# Shaping an antibody interface against a bacterial PaaI family thioesterase

A surface that mixes charged side chains, exposed backbone and small nonpolar patches poses a difficult chemical problem. A binder must cover the nonpolar groups while providing partners for the polar groups from which it displaces water. Here an antibody Fv meets such a surface on a bacterial PaaI family thioesterase.

Target sequence: MLAKMLRGEAPPPPIAQTLGFVWTVVEPGRAVCEMEAAPRLGNLVGALHGGVLCTLADAAMGAAHAAMLADGESNTTVELKINFLRPVQKGRLRAVATVLKQGRSLAYAECEVQDQDQELVAKVSGTFIVLRGPAPGPDLGADRS

Starting design: VH: QVQLVQSGAEVKKPGASVKVSCKASGYTFTSYSIHWVRQAPGQGLEYMGWISPYDGDTNYAQKFQGRVTMTRDTSISTVYMEVRRLRSDDTAVYYCATITYSRSVWGQGTLVTVSS VL: DIVMTQSPSSLSASVGDRVTITCRASQNIYNNLHWYQHEPGKAPKLLIYAANRLEGGVTSRFSGSGSGTDFTLTISTLQPEDFATYYCLQLLGFPLTFGGGTKVDIK

All structures, and the effect of every mutation, are computed rather than measured. Numbering runs sequentially along each chain and follows no antibody convention.

In the starting model, the heavy chain engages target R7, G8 and E9, where a helix gives way to a loop, and also reaches target P12 and V22. The light chain lies beside target Q17 and R92. Each design is compared with its parent, the best design up to that point.

## Design 1

Heavy-chain Y32Q + S52F is likely a major setback. In the parent, Y32 of CDR-H1 grazes target L6 and R7, while S52 of CDR-H2 hydrogen-bonds to target E9. The variant cannot be placed reliably. Phenylalanine offers no hydrogen-bond donor to a carboxylate, which may explain the loss, although the two mutations are not separated.

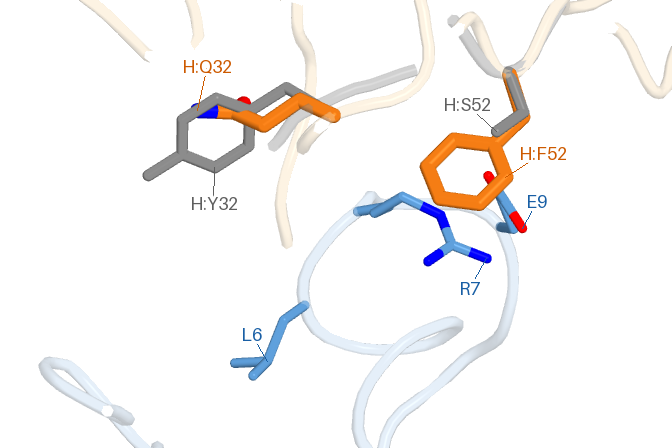
Heavy-chain Y32Q + S52F is laid onto the parent's pose, with old side chains gray, new ones orange, and target L6, R7 and E9 blue. Here and below, any dashes link polar atoms that lie close in one sampled model; the discussion ignores those that don't recur across predictions.

## Design 2

With heavy-chain I99V + light-chain N31D in place, the binder is predicted to fall far short of the parent. I99 of CDR-H3 only brushes target R7 and G8, as N31 of CDR-L1 does target G20. The mutations trim a methyl group and add a negative charge. No dependable pose results, and such marginal contacts do not explain why.

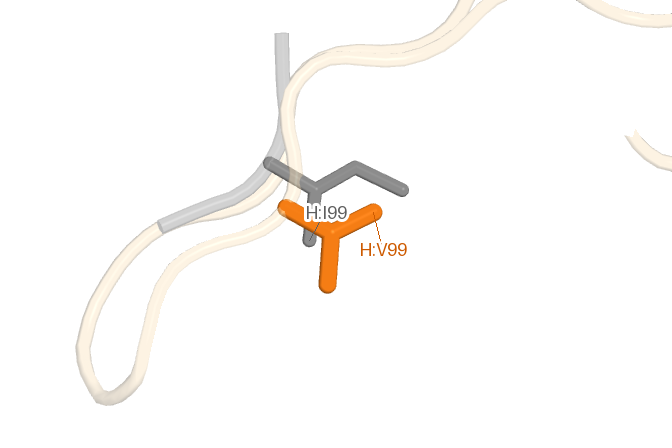
Heavy-chain I99V is shown, with no target residue near enough to draw.

## Design 3

After heavy-chain S52N, predicted binding deteriorates. This mutation isolates the CDR-H2 serine that hydrogen-bonds to target E9, and it leaves the binding geometry uncertain. Asparagine can also donate hydrogen bonds, so polarity alone appears insufficient. The position probably requires the short reach of the serine hydroxyl.

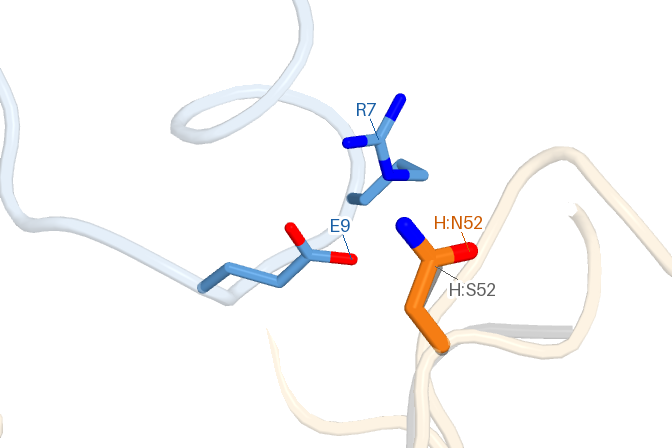
Heavy-chain S52N is laid onto the parent's pose beside target R7 and E9.

## Design 4

The heavy-chain S31P + light-chain Y30E variant is expected to bind far more weakly than the parent. Originally, S31 of CDR-H1 skims target L6 and R7, and Y30 of CDR-L1 rests against target Q17. Proline may distort the first loop, while glutamate removes an aromatic face from the second. Without a trustworthy pose, either explanation remains open.

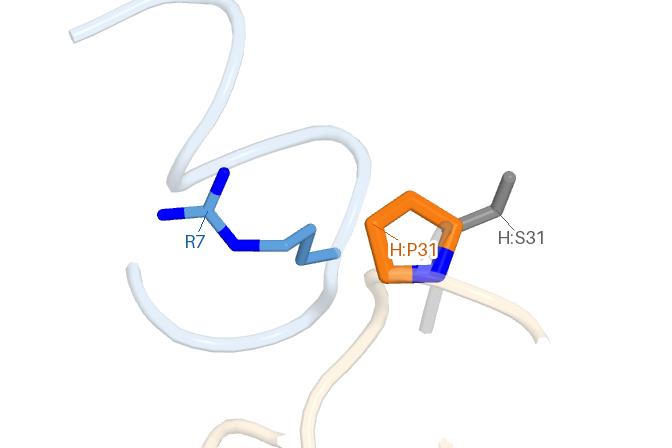
Heavy-chain S31P is superimposed on the parent's pose near target R7.

## Design 5

Heavy-chain Y32K + light-chain Y49F is likely a severe setback. Y32 of CDR-H1 borders target L6 and R7, whereas framework Y49 has no persistent target contact. The variant's placement is unresolved. Lysine could be repelled by target R7, or the lost tyrosine ring may help support CDR-H1.

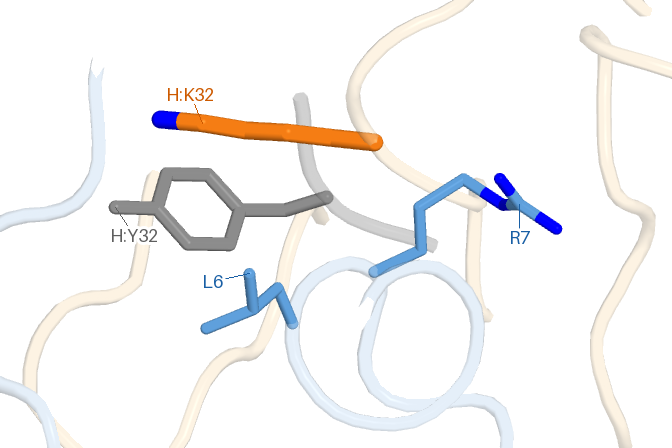
Heavy-chain Y32K appears with target L6 and R7.

## Design 6

With heavy-chain Y32Q + I99T in place, the binder is predicted to underperform the parent. These CDR-H1 and CDR-H3 residues lie at the fringe of target L6 to G8, and their smaller, more polar replacements yield no credible pose. The contacts say little about the cause, although packing within the antibody may suffer.

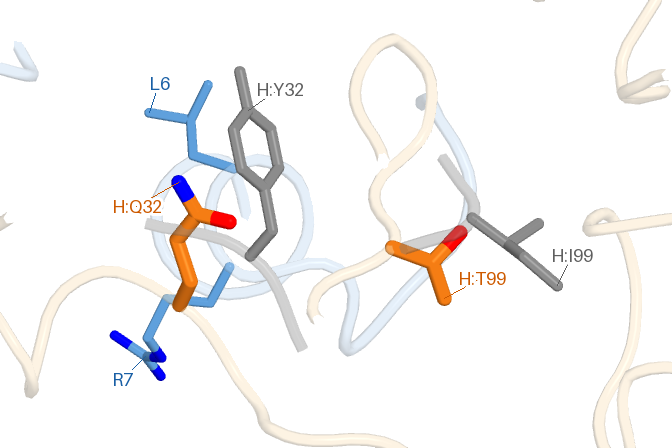
Heavy-chain Y32Q + I99T is shown beside target L6 and R7.

## Design 7

After heavy-chain S52G + Y54P + I99Y, computed binding deteriorates sharply. CDR-H2 gives up both the hydroxyl that bonds to target E9 and the ring that lies against target R7, while CDR-H3 gains bulk near target G8. No reliable complex emerges, and any of these changes could contribute. The starting design remains the parent.

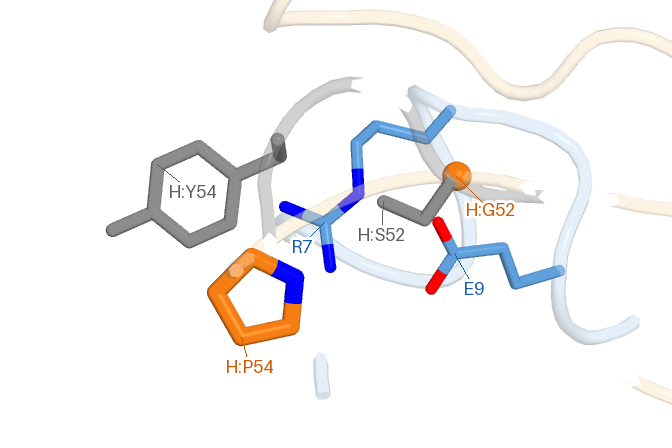
Heavy-chain S52G + Y54P is laid onto the parent's pose beside target R7 and E9.

## Design 8

The light-chain R53F variant is predicted to be a stronger binder than the parent. R53 of CDR-L2 holds a positive charge close to target R92. Phenylalanine instead settles against target V22, E34 and R92, probably relieving repulsion while covering valine and the aliphatic portions of the charged side chains.

Elsewhere, light-chain N52 gains a backbone hydrogen bond with target R92, and heavy-chain Y101 reaches target L6. The mutation is carried forward.

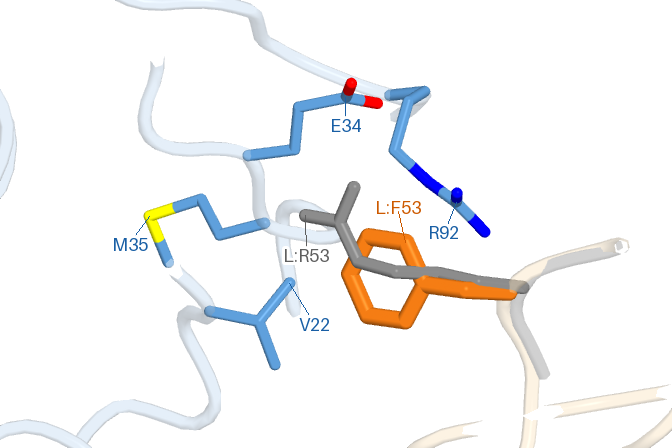
Light-chain R53F is shown with target V22, E34, M35 and R92, the old binder laid onto the new pose.

## Design 9

Heavy-chain S33A + T100N + Y101H is likely an improvement. In CDR-H1, A33 keeps the backbone-to-backbone hydrogen bond with target R7, but meets target E9 through packing in place of serine's hydrogen bond. Neighbouring heavy-chain Y32 now leans on target L6.

In CDR-H3, N100 exchanges threonine's contact with target G8 for a hydrogen bond to the backbone of target L6. H101 retains tyrosine's packing against target M5 and P12 and its bond to the W23 backbone, but sheds packing against L6, V22 and W23. The new backbone bond may outweigh these losses, although no mutation can be credited individually. All three pass into the new parent.

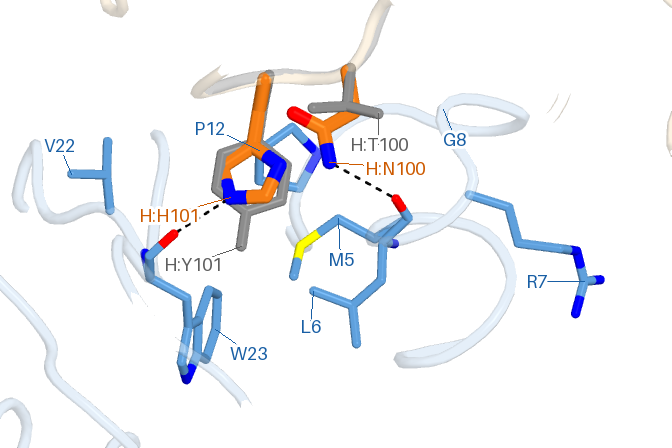
Heavy-chain T100N + Y101H faces target M5, L6, G8, P12, V22 and W23.

## Design 10

With heavy-chain T30Q + H101I + S102L in place, the binder is expected to underperform the parent by a wide margin. Position 30 of CDR-H1 remains peripheral to target R7. In CDR-H3, L102 covers target V22, W23 and T24, a stretch that serine scarcely reaches.

I101 lies against target P12 and V22, but loses histidine's contact with M5 and its bond to the W23 backbone. Heavy-chain Y32 and light-chain Y49 also withdraw from target L6 and T24, respectively. Leaving a backbone group unpaired plausibly costs more than the added packing returns.

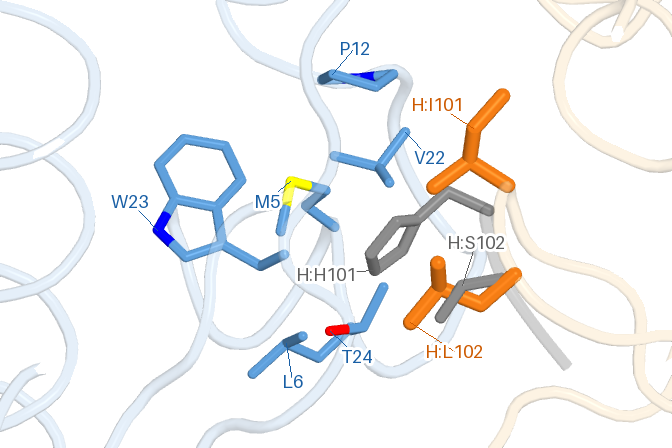
Heavy-chain H101I + S102L is shown with target M5, P12, V22, W23 and T24.

## Design 11

After heavy-chain S31V + S52T, modelled binding declines steeply. Valine replaces a CDR-H1 serine at the edge of target L6 and R7, and threonine replaces the CDR-H2 partner of target E9. No convincing pose is found. Threonine preserves the hydroxyl, but its methyl group may prevent a suitable orientation. S31V could also be responsible.

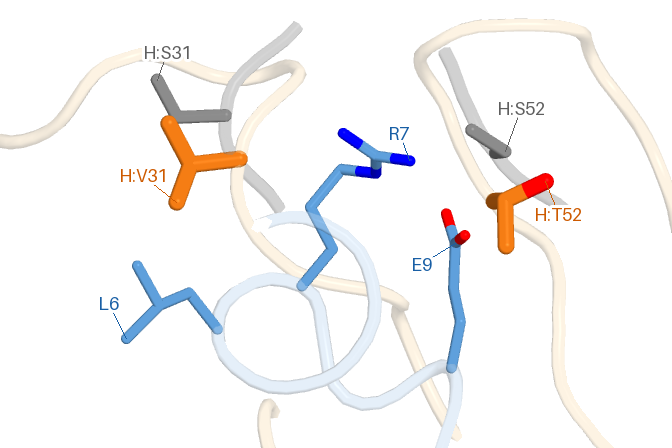
Heavy-chain S31V + S52T appears beside target L6, R7 and E9.

## Design 12

The light-chain N32K + L92F variant is predicted to be a much weaker binder than the parent. N32 of CDR-L1 lightly contacts target P11, P12 and Q17, while L92 of CDR-L3 sits against P11. The new arrangement is uncertain, but both replacements are larger and may crowd the prolines, which offer no partner for lysine's charge.

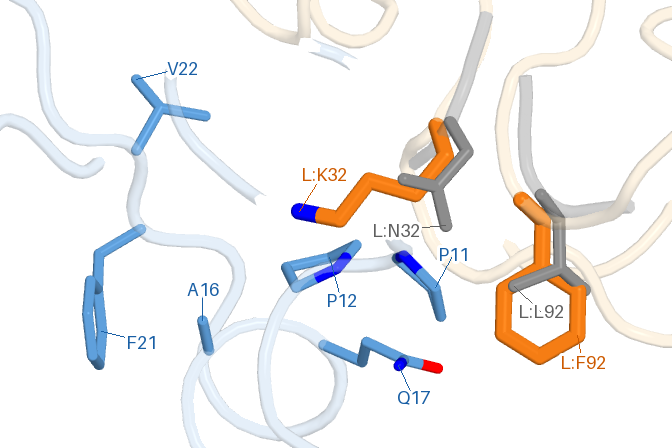
Light-chain N32K + L92F is drawn with target P11, P12, Q17 and their neighbours.

## Design 13

Light-chain L91V is likely a large setback. L91 of CDR-L3 just reaches target P11, and the shorter valine makes no lasting target contact. Packing also lapses between heavy-chain Y32 and target L6, and between heavy-chain H101 and target P12. These changes hardly account for so large an effect, so leucine may serve to brace the neighbouring loops.

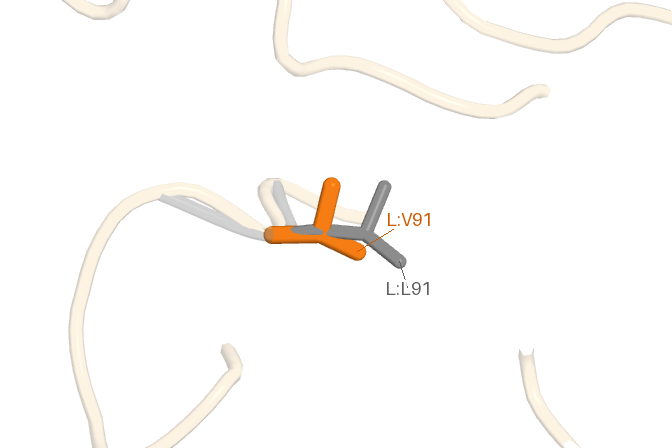
Light-chain L91V is shown, with no target residue within drawing range.

## Design 14

With heavy-chain S102I + light-chain N32V in place, the binder is predicted to outperform the parent. Glancing polar contacts become nonpolar packing, with I102 of CDR-H3 against target T24 and V32 of CDR-L1 against target P12. Branched hydrocarbon side chains plausibly suit threonine's methyl group and proline's ring. Light-chain L92 also gains contact with target Q17.

The heavy-chain contacts lost in design 13 disappear here too, as does the packing of light-chain Y49 against target T24, suggesting that none is essential. Both mutations are retained.

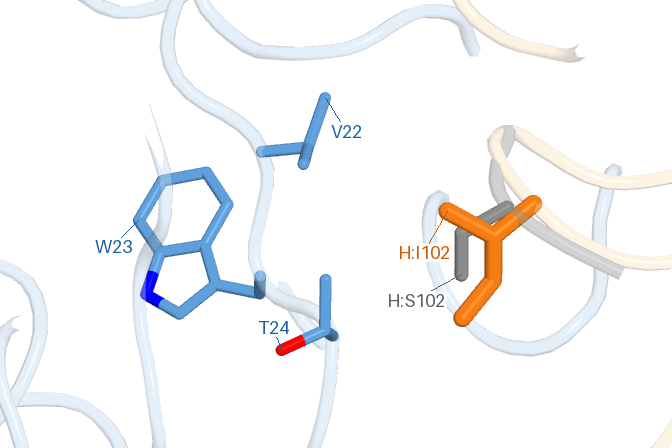
Heavy-chain S102I lies beside target V22, W23 and T24.

## Design 15

After light-chain G93E, predicted binding remains comparable. Neither residue at this CDR-L3 position engages the target consistently, which may explain why the charge is tolerated. Adjacent light-chain F94 gains packing against target E9 without evident benefit, and the mutation is not kept.

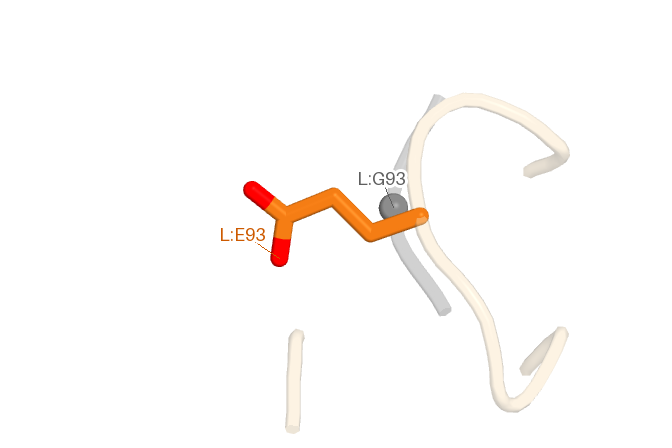
Light-chain G93E is shown, with no target residue close enough to include.

## Design 16

The heavy-chain S52F + light-chain F53I variant is expected to bind far more weakly than the parent. It removes the CDR-H2 hydroxyl directed at target E9 and the CDR-L2 ring spanning target V22, E34 and R92, and it has no dependable pose. The result agrees with the earlier S52 replacements, leaving the separate effect of F53I unknown.

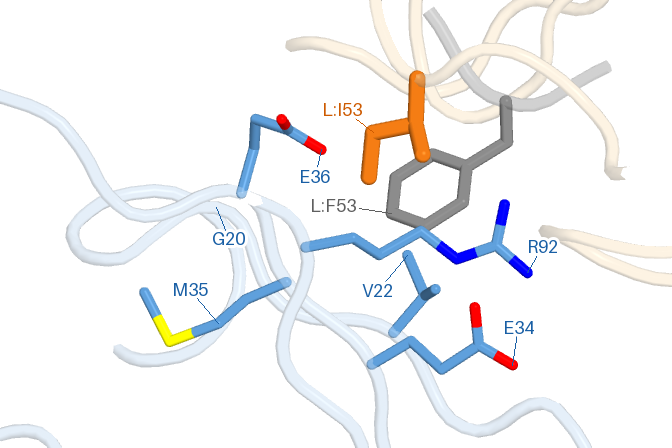
Light-chain F53I is drawn with target V22, E34, R92 and nearby residues.

## Design 17

Light-chain V32I + Y49F is likely an improvement. I32 maintains valine's packing against target P12, and its CDR-L1 neighbour N31 gains a hydrogen bond to the backbone of target G20. The faint contact of framework position 49 moves from target T24 to V22. The larger isoleucine may adjust the loop to permit the new bond, although Y49F could contribute. Both mutations are carried forward.

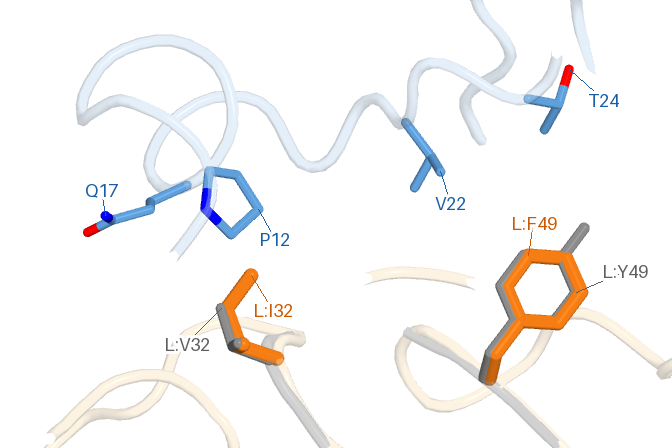
Light-chain V32I + Y49F appears with target P12, Q17, V22 and T24.

## The resulting interface

Design 17 is the best overall, with predicted binding far better than that of the starting design. It carries heavy-chain S33A + T100N + Y101H + S102I and light-chain N32I + Y49F + R53F.

Final design: VH: QVQLVQSGAEVKKPGASVKVSCKASGYTFTSYAIHWVRQAPGQGLEYMGWISPYDGDTNYAQKFQGRVTMTRDTSISTVYMEVRRLRSDDTAVYYCATINHIRSVWGQGTLVTVSS VL: DIVMTQSPSSLSASVGDRVTITCRASQNIYNILHWYQHEPGKAPKLLIFAANFLEGGVTSRFSGSGSGTDFTLTISTLQPEDFATYYCLQLLGFPLTFGGGTKVDIK

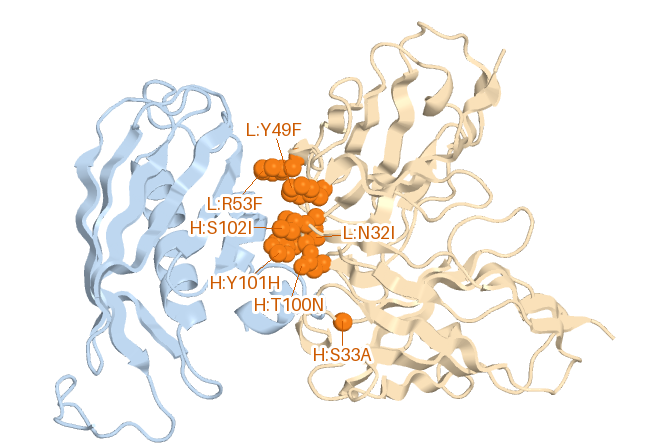
The final complex shows the target in pale blue and the binder in pale orange, with side chains that differ from the start as orange spheres.

On the heavy chain, the predictions favor precisely placed hydrogen bonds. S52 supplies a small hydroxyl to target E9, with the aromatic W50 and Y54 lying against target E9 and R7. The backbone of A33 pairs with that of target R7, while polar H35, N100 and H101 bond to the target backbone at G8, L6 and W23, respectively.

Around these bonds, the predictions favor nonpolar packing: branched side chains at heavy-chain 102 and light-chain 32 against target T24 and P12, and an uncharged ring at light-chain 53 beside target V22, E34 and R92. Only the last is supported by an isolated gain. Light-chain Y30, against target Q17 and T18, and N31, bonded to the target G20 backbone, extend this surface.

The predictions argue against a positive charge beside target R92, replacing heavy-chain S52, and shortening light-chain L91. Less certainly, because the mutations come in combination, they disfavor losing the hydrogen bond at heavy-chain 101, altering heavy-chain S31, Y32 or I99, and introducing lysine or aromatic bulk from the light chain beside target P11 and P12.